Reshaping a nanobody against a Caulobacter acyl carrier protein

A helix leucine, ringed by nanobody side chains, was the landmark of this site on the Caulobacter acyl carrier protein. Around it ran a mixture of greasy and acidic residues, with a loop alongside. Every structure and binding effect described here was computed, and nothing was measured.

The target sequence was: MPLEVIEGDCARLSPDGLAPDDPVVATVAAFVLQTLQPYAPAGQIVTPTTDITTDLHIDSLSVMNAVLDIEDRFDISVPLNRLAQFRTAEDLAAYIVSRLGKH

The starting nanobody was: EVQLVESGGGLVQTGGSLRLSCTASGSISSFKFMGWYRQVPGTQYELVAGITSGGRLIYEDSVKGRFTISRDNAKNTLYLQMNSLKPEDTGMYYCAGVFKEDGSKSWGQGTQVTVSS

Modelled complex:
Amino acid sequence: MPLEVIEGDCARLSPDGLAPDDPVVATVAAFVLQTLQPYAPAGQIVTPTTDITTDLHIDSLSVMNAVLDIEDRFDISVPLNRLAQFRTAEDLAAYIVSRLGKH
Amino acid sequence: EVQLVESGGGLVQTGGSLRLSCTASGSISSFKFMGWYRQVPGTQYELVAGITSGGRLIYEDSVKGRFTISRDNAKNTLYLQMNSLKPEDTGMYYCAGVFKEDGSKSWGQGTQVTVSS
């Protein structure tokens, strides 16, 4: 029997070929979600599919602040002119994972 | 709270130059980031140019080579030198900053830049 049905339901973040349960991916995703959480409407929890621009009450100055905090946490450099290219929290997390260890 | 006040906007012809100034009521070294934003009618605010406390510069692609951001910590002033102006540069220009201490934000009231053909 070559076919098995496997159901996945909670770990949807898989940036750039890394497994969703990779400790590095989990650490980055958790920090990104935590960093964005203050901008969510009251009672709404930020998730990987949360759209940064439409689902959060965040302006571009606040996005800059969040990205600078991320740079400090992970010791990375983000091309700051690319911030408009990130749509969801998982897009941002995937980018950060791709930059880890690059100064 | 540090207040930001812009000046230097006005009407200028295509190809002309303007220098915007943003004077802070306190030390601009207290910001981790300062920048110039503009709003073109019918659009969101967009970052035109920024500078981090460490001196890293950012420019929107459409202004690279024409605009220069700078700061004078002794005068608590952020500048935007705008050369080779185009009608597309028309808009309300705002000075903004993010405080190092708590990530809180300060915005100016804006200064109008109008570039005529």

Numbering is sequential along each chain, not by an antibody scheme. That leucine, target L61, touched the binder's F33, Y37, A96, V98, K105 and W107. Binder K32, R56 and K105 formed salt bridges with target D69, E71 and D59, respectively. Each round modified the best design so far, and every change below was in the binder.

The first round combined K32A, R56L and A96M, and predicted affinity fell. K32 in CDR1 had touched target N65, L68 and D69, R56 in CDR2 had met E71 and L80, and A96 in CDR3 had rested against L61. The variant could not be placed reliably. Lost positive charge or crowding by methionine might have been responsible, but the changes could not be separated.

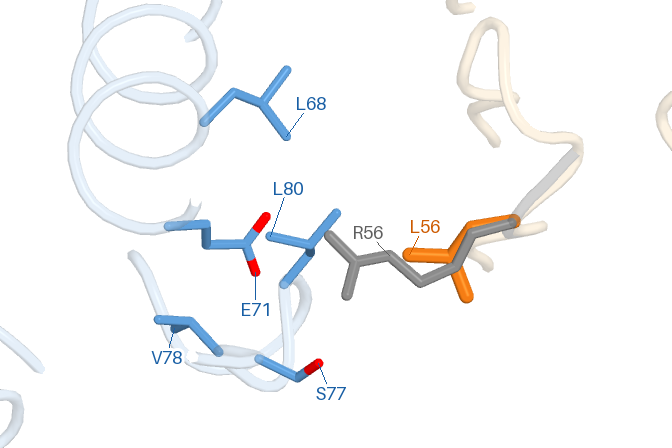
R56L laid onto the earlier pose near target L68, E71 and L80, with the old side chain gray, the new one orange and target residues blue. Throughout, dashed lines are the polar contacts of just the one model drawn; a bond that most other predictions lack is treated as absent in the text.

K32R on its own left predicted binding about unchanged. Arginine kept the lysine's hydrogen bond to target N65, its contact with L68 and its salt bridge to D69, while also reaching D72 and the L68 backbone. Its broad charged tip suited this acidic patch, yet the extra contacts brought no clear benefit, and the starting design stayed.

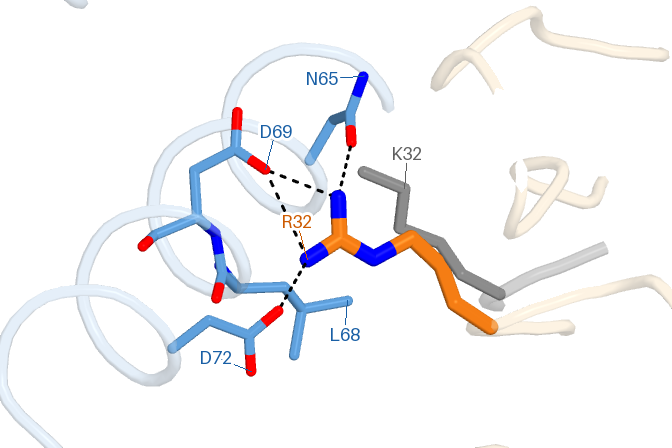
K32R with target N65, L68, D69 and D72.

With F33Y, T52H and K105S together, computed binding went down. F33 had lain against target L61 and M64, T52 had grazed L68 and L80, and K105 had engaged D59, L61 and S62. No trustworthy arrangement emerged for the variant. Serine could not replace the lysine's salt bridge, though the added hydroxyl at 33 or the ring at 52 could also have hurt.

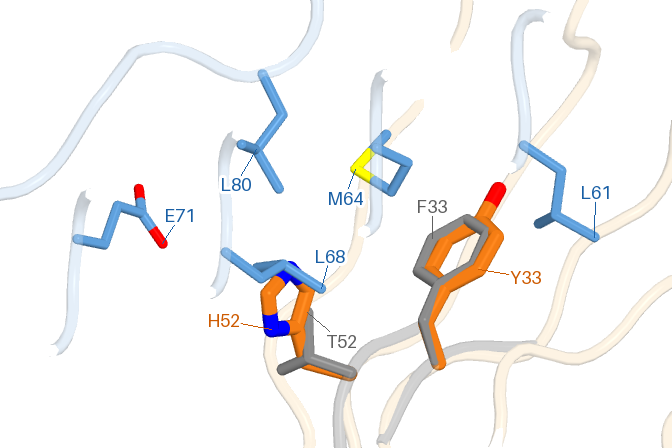
F33Y and T52H laid onto the earlier pose near target L61, M64, L68 and L80.

The next round joined K32R to G97T and G103K, for a predicted gain. R32 again reached target D69 and D72, and now also bonded to the N65 backbone. In CDR3, T97 only brushed L61, as glycine had. G103 had hardly met N65, whereas K103 hydrogen bonded to it through the backbone and lay against D69 in a salt bridge. Since K32R alone had been neutral, the new lysine was a plausible contributor, but it was never isolated. All three changes were carried forward.

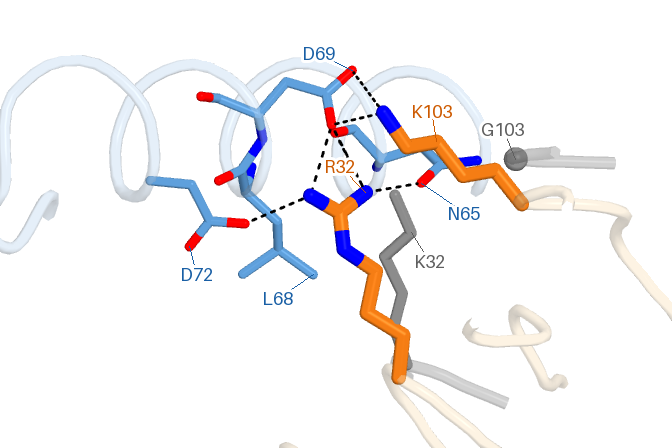
K32R and G103K with target N65, L68, D69 and D72.

R56Y produced a large predicted loss. The arginine had paired with target E71 while lying along L80, and with tyrosine the complex could not be modelled with confidence. An aromatic ring can cover a leucine but cannot balance a glutamate's charge, which suggested that the salt bridge mattered.

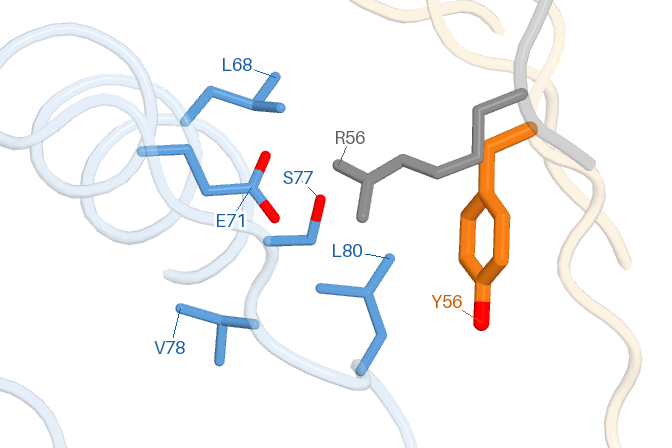
R56Y near target L68, E71, V78 and L80.

Predicted affinity rose with V98T. In the best design so far, this CDR3 valine had touched only target L61. Threonine kept that contact, settled against N65 and hydrogen bonded to it. Having nearly the shape of valine, with a hydroxyl replacing one methyl, it apparently suited the boundary between a greasy leucine and a polar amide. The change was kept.

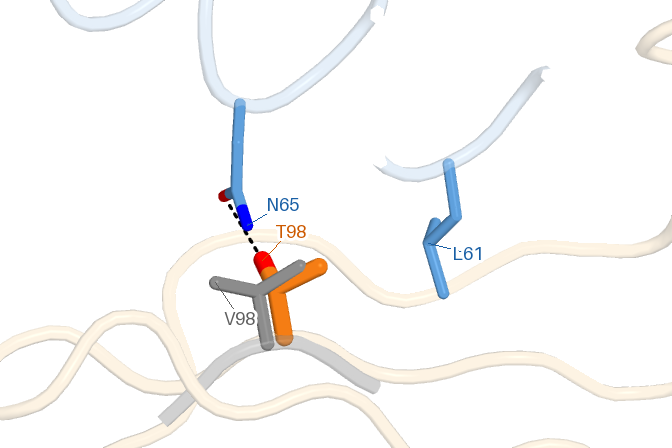
V98T with target L61 and N65.

R56T, I58V and Y59S, all in CDR2, sharply reduced predicted binding. T56 made no lasting contact where arginine had held target E71 and L80. V58 still touched L80 but lost the isoleucine's contact with N81, while S59 preserved the tyrosine's backbone hydrogen bond to N81. Binder D61 also lost its salt bridge to target R82. Losing the arginine was a likely cause, although the other changes may have contributed.

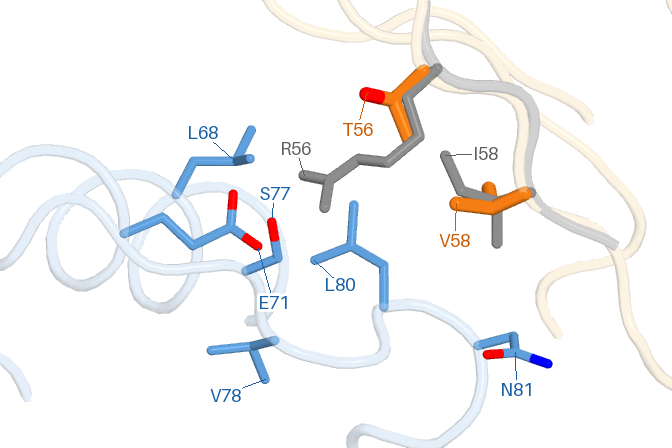
R56T and I58V near target E71, L80 and N81.

After R56N alone, computed binding went down steeply. Asparagine, short and neutral, held neither target E71 nor L80. Binder K64 moved away from the like-charged target R82, but any relief evidently did not compensate. Together with the tyrosine result, this implied that neither bulk nor polarity could stand in for a long, positively charged side chain.

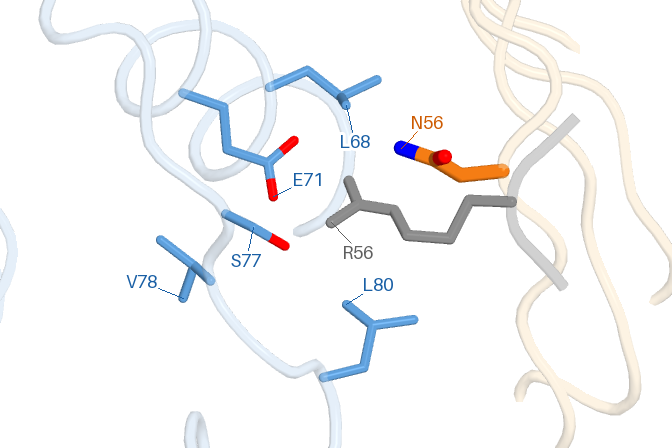
R56N near target L68, E71, V78 and L80.

I58T was predicted to be tolerated, with no real gain or loss. Isoleucine had rested against target L80 and N81. Threonine kept the L80 contact and hydrogen bonded to the N81 backbone, and binder K64 again left the vicinity of target R82. The polar bond may have made up for the smaller greasy surface. The best design so far retained I58.

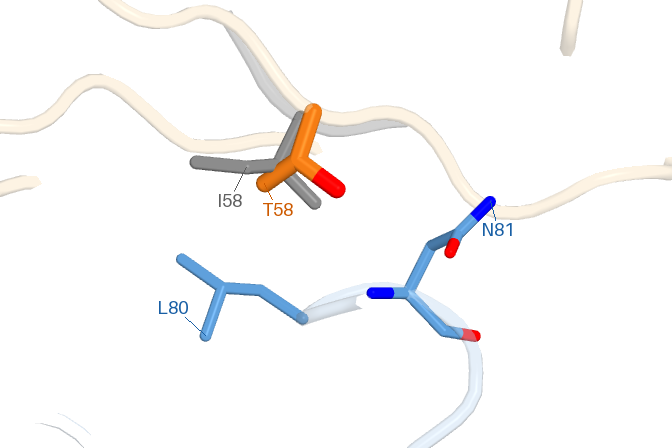
I58T with target L80 and N81.

R32A was predicted to be severely damaging. Arginine had tied together target N65, L68, D69 and D72, and the alanine variant had no dependable binding geometry. Lysine and arginine had been roughly interchangeable earlier, so the likely requirement was what they share: a long stem to lie on L68 and a positive tip for the acids.

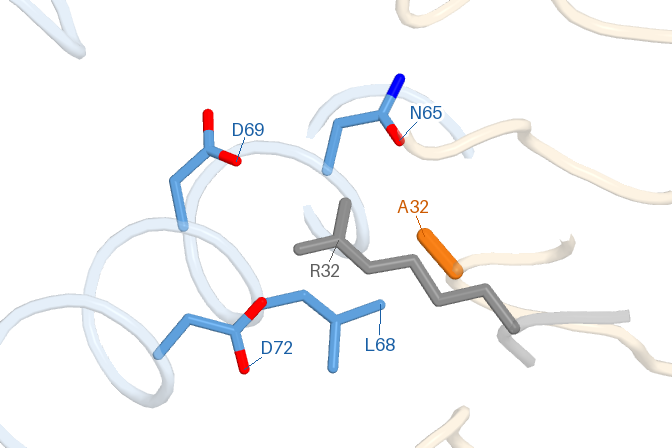
R32A near target N65, L68, D69 and D72.

For T52S, predicted affinity fell a long way. This CDR2 threonine had only grazed target L80, and serine made no consistent contact. Farther off, binder D61 lost its bonds to target N81 and R82, and binder K64 drew away from R82. The residue's own contacts did not explain so large an effect, though its methyl may have helped hold CDR2 in shape.

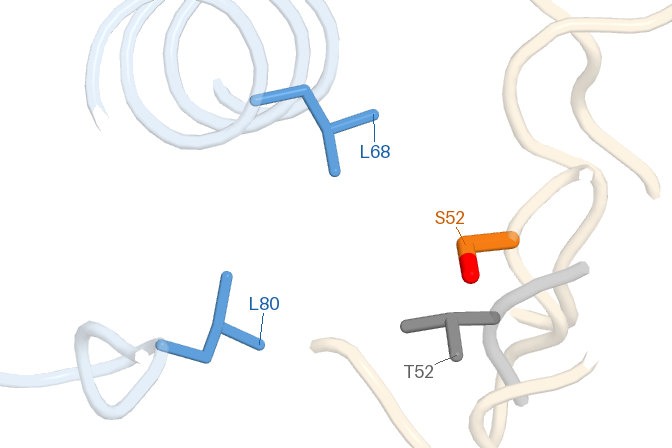
T52S near target L68 and L80.

T98Y brought a heavy predicted loss. Like threonine, tyrosine touched target L61 and N65 and hydrogen bonded to N65. Its neighbours fared differently: binder R32 lost its bond to the N65 backbone, and binder K103 lost its backbone bond to N65 and its close fit against D69. The large ring probably pushed them out of position.

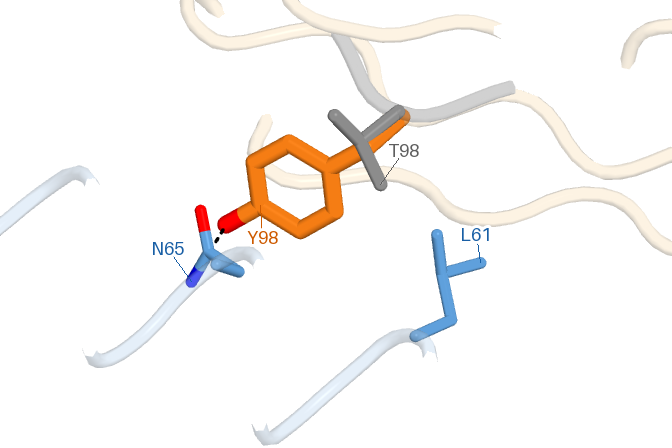
T98Y with target L61 and N65.

When R56H, T97M and K105T were combined, predicted binding was greatly reduced. R56 had held target E71 and L80, T97 had skimmed L61, and K105 had engaged D59, L61 and S62. Where the variant would sit was uncertain. Threonine is neutral and histidine mostly so, which put both salt bridges at risk, but the methionine's role remained unknown.

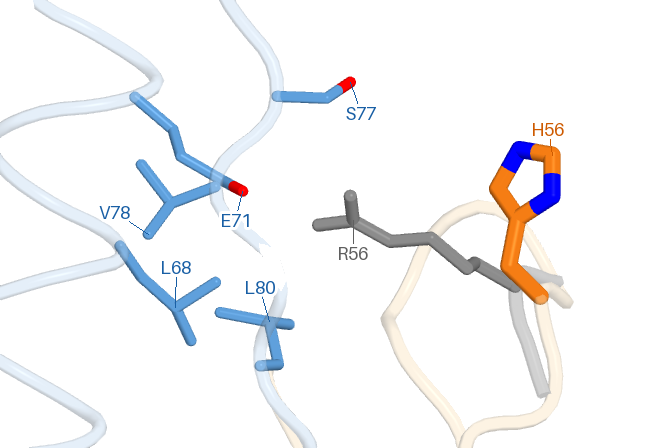
R56H laid onto the earlier pose near target L68, E71 and L80.

Another round made R32K, F33D and Y59N, and computed binding went far down, leaving no credible model of the complex. R32 had spanned target N65, L68, D69 and D72, F33 had covered L61 and M64, and Y59 had bonded to N81 through its backbone. Lysine at 32 and serine at 59 had previously preserved contacts, so suspicion fell on placing an aspartate against greasy residues, although this was not tested separately.

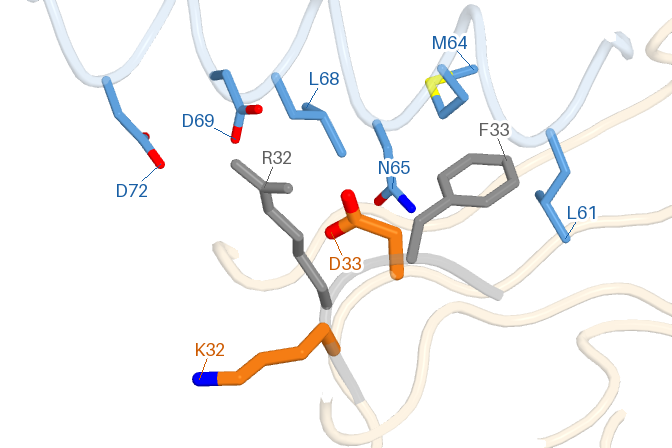
R32K and F33D laid onto the earlier pose near target L61, M64, L68 and D69.

The combination of R32G, A96I and T98S gave a large predicted loss, and the nanobody could not be positioned with any certainty. Glycine removed the side chain that had reached target D69 and D72, which might have sufficed, judging by R32A. Isoleucine added bulk where A96 had met target L61, and serine trimmed the threonine that had touched L61 and N65, but their separate effects were unknown.

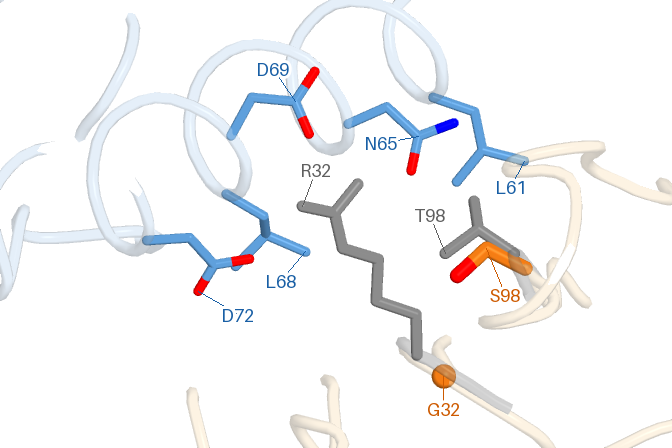
R32G and T98S laid onto the earlier pose near target L61, N65, D69 and D72.

With T98F, predicted affinity fell markedly. Phenylalanine touched target L61 and N65 and even reached M64, but gave up the threonine's hydrogen bond to N65. Binder R32 and K103 also lost backbone-mediated bonds to N65. Since tyrosine had disturbed the same neighbours despite keeping a hydrogen bond, size seemed the common problem.

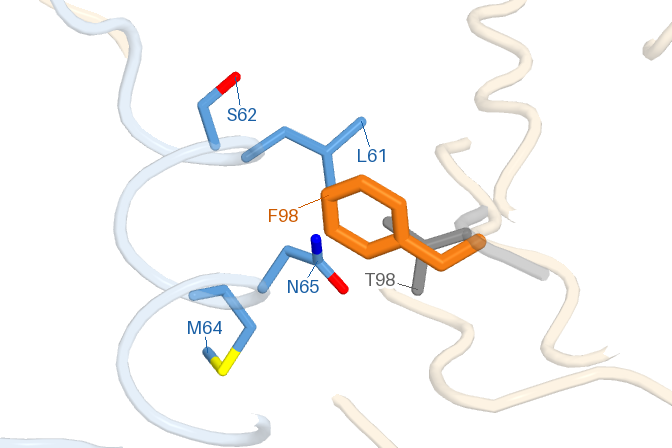
T98F with target L61, S62, M64 and N65.

The best design overall carried K32R, G97T, V98T and G103K. Its predicted binding was greatly improved over the start, with moderate confidence in the modelled interface.

Its sequence was: EVQLVESGGGLVQTGGSLRLSCTASGSISSFRFMGWYRQVPGTQYELVAGITSGGRLIYEDSVKGRFTISRDNAKNTLYLQMNSLKPEDTGMYYCATTFKEDKSKSWGQGTQVTVSS

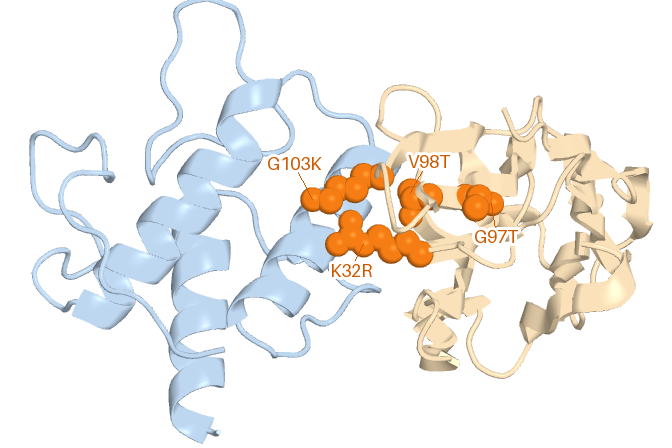
The final complex, with the target pale blue, the binder pale orange and side chains that differ from the start as orange spheres.

For this target, the predictions favored a greasy centre bordered by long positive side chains. Binder F33, Y37, A96 and W107 surrounded target L61, though none was tested alone. The clearest charge preferences were arginine or lysine at binder position 32, facing target D69, and arginine at 56, facing target E71. Binder K103 and K105 added salt bridges to target D69 and D59, with less certain individual value. Threonine was favored at binder position 98, between target L61 and N65, and over serine at 52, while 58 accepted isoleucine or threonine against target L80. The changes to avoid, by these predictions, were removing the charge at 32 or 56, trimming T52, and putting an aromatic ring at 98.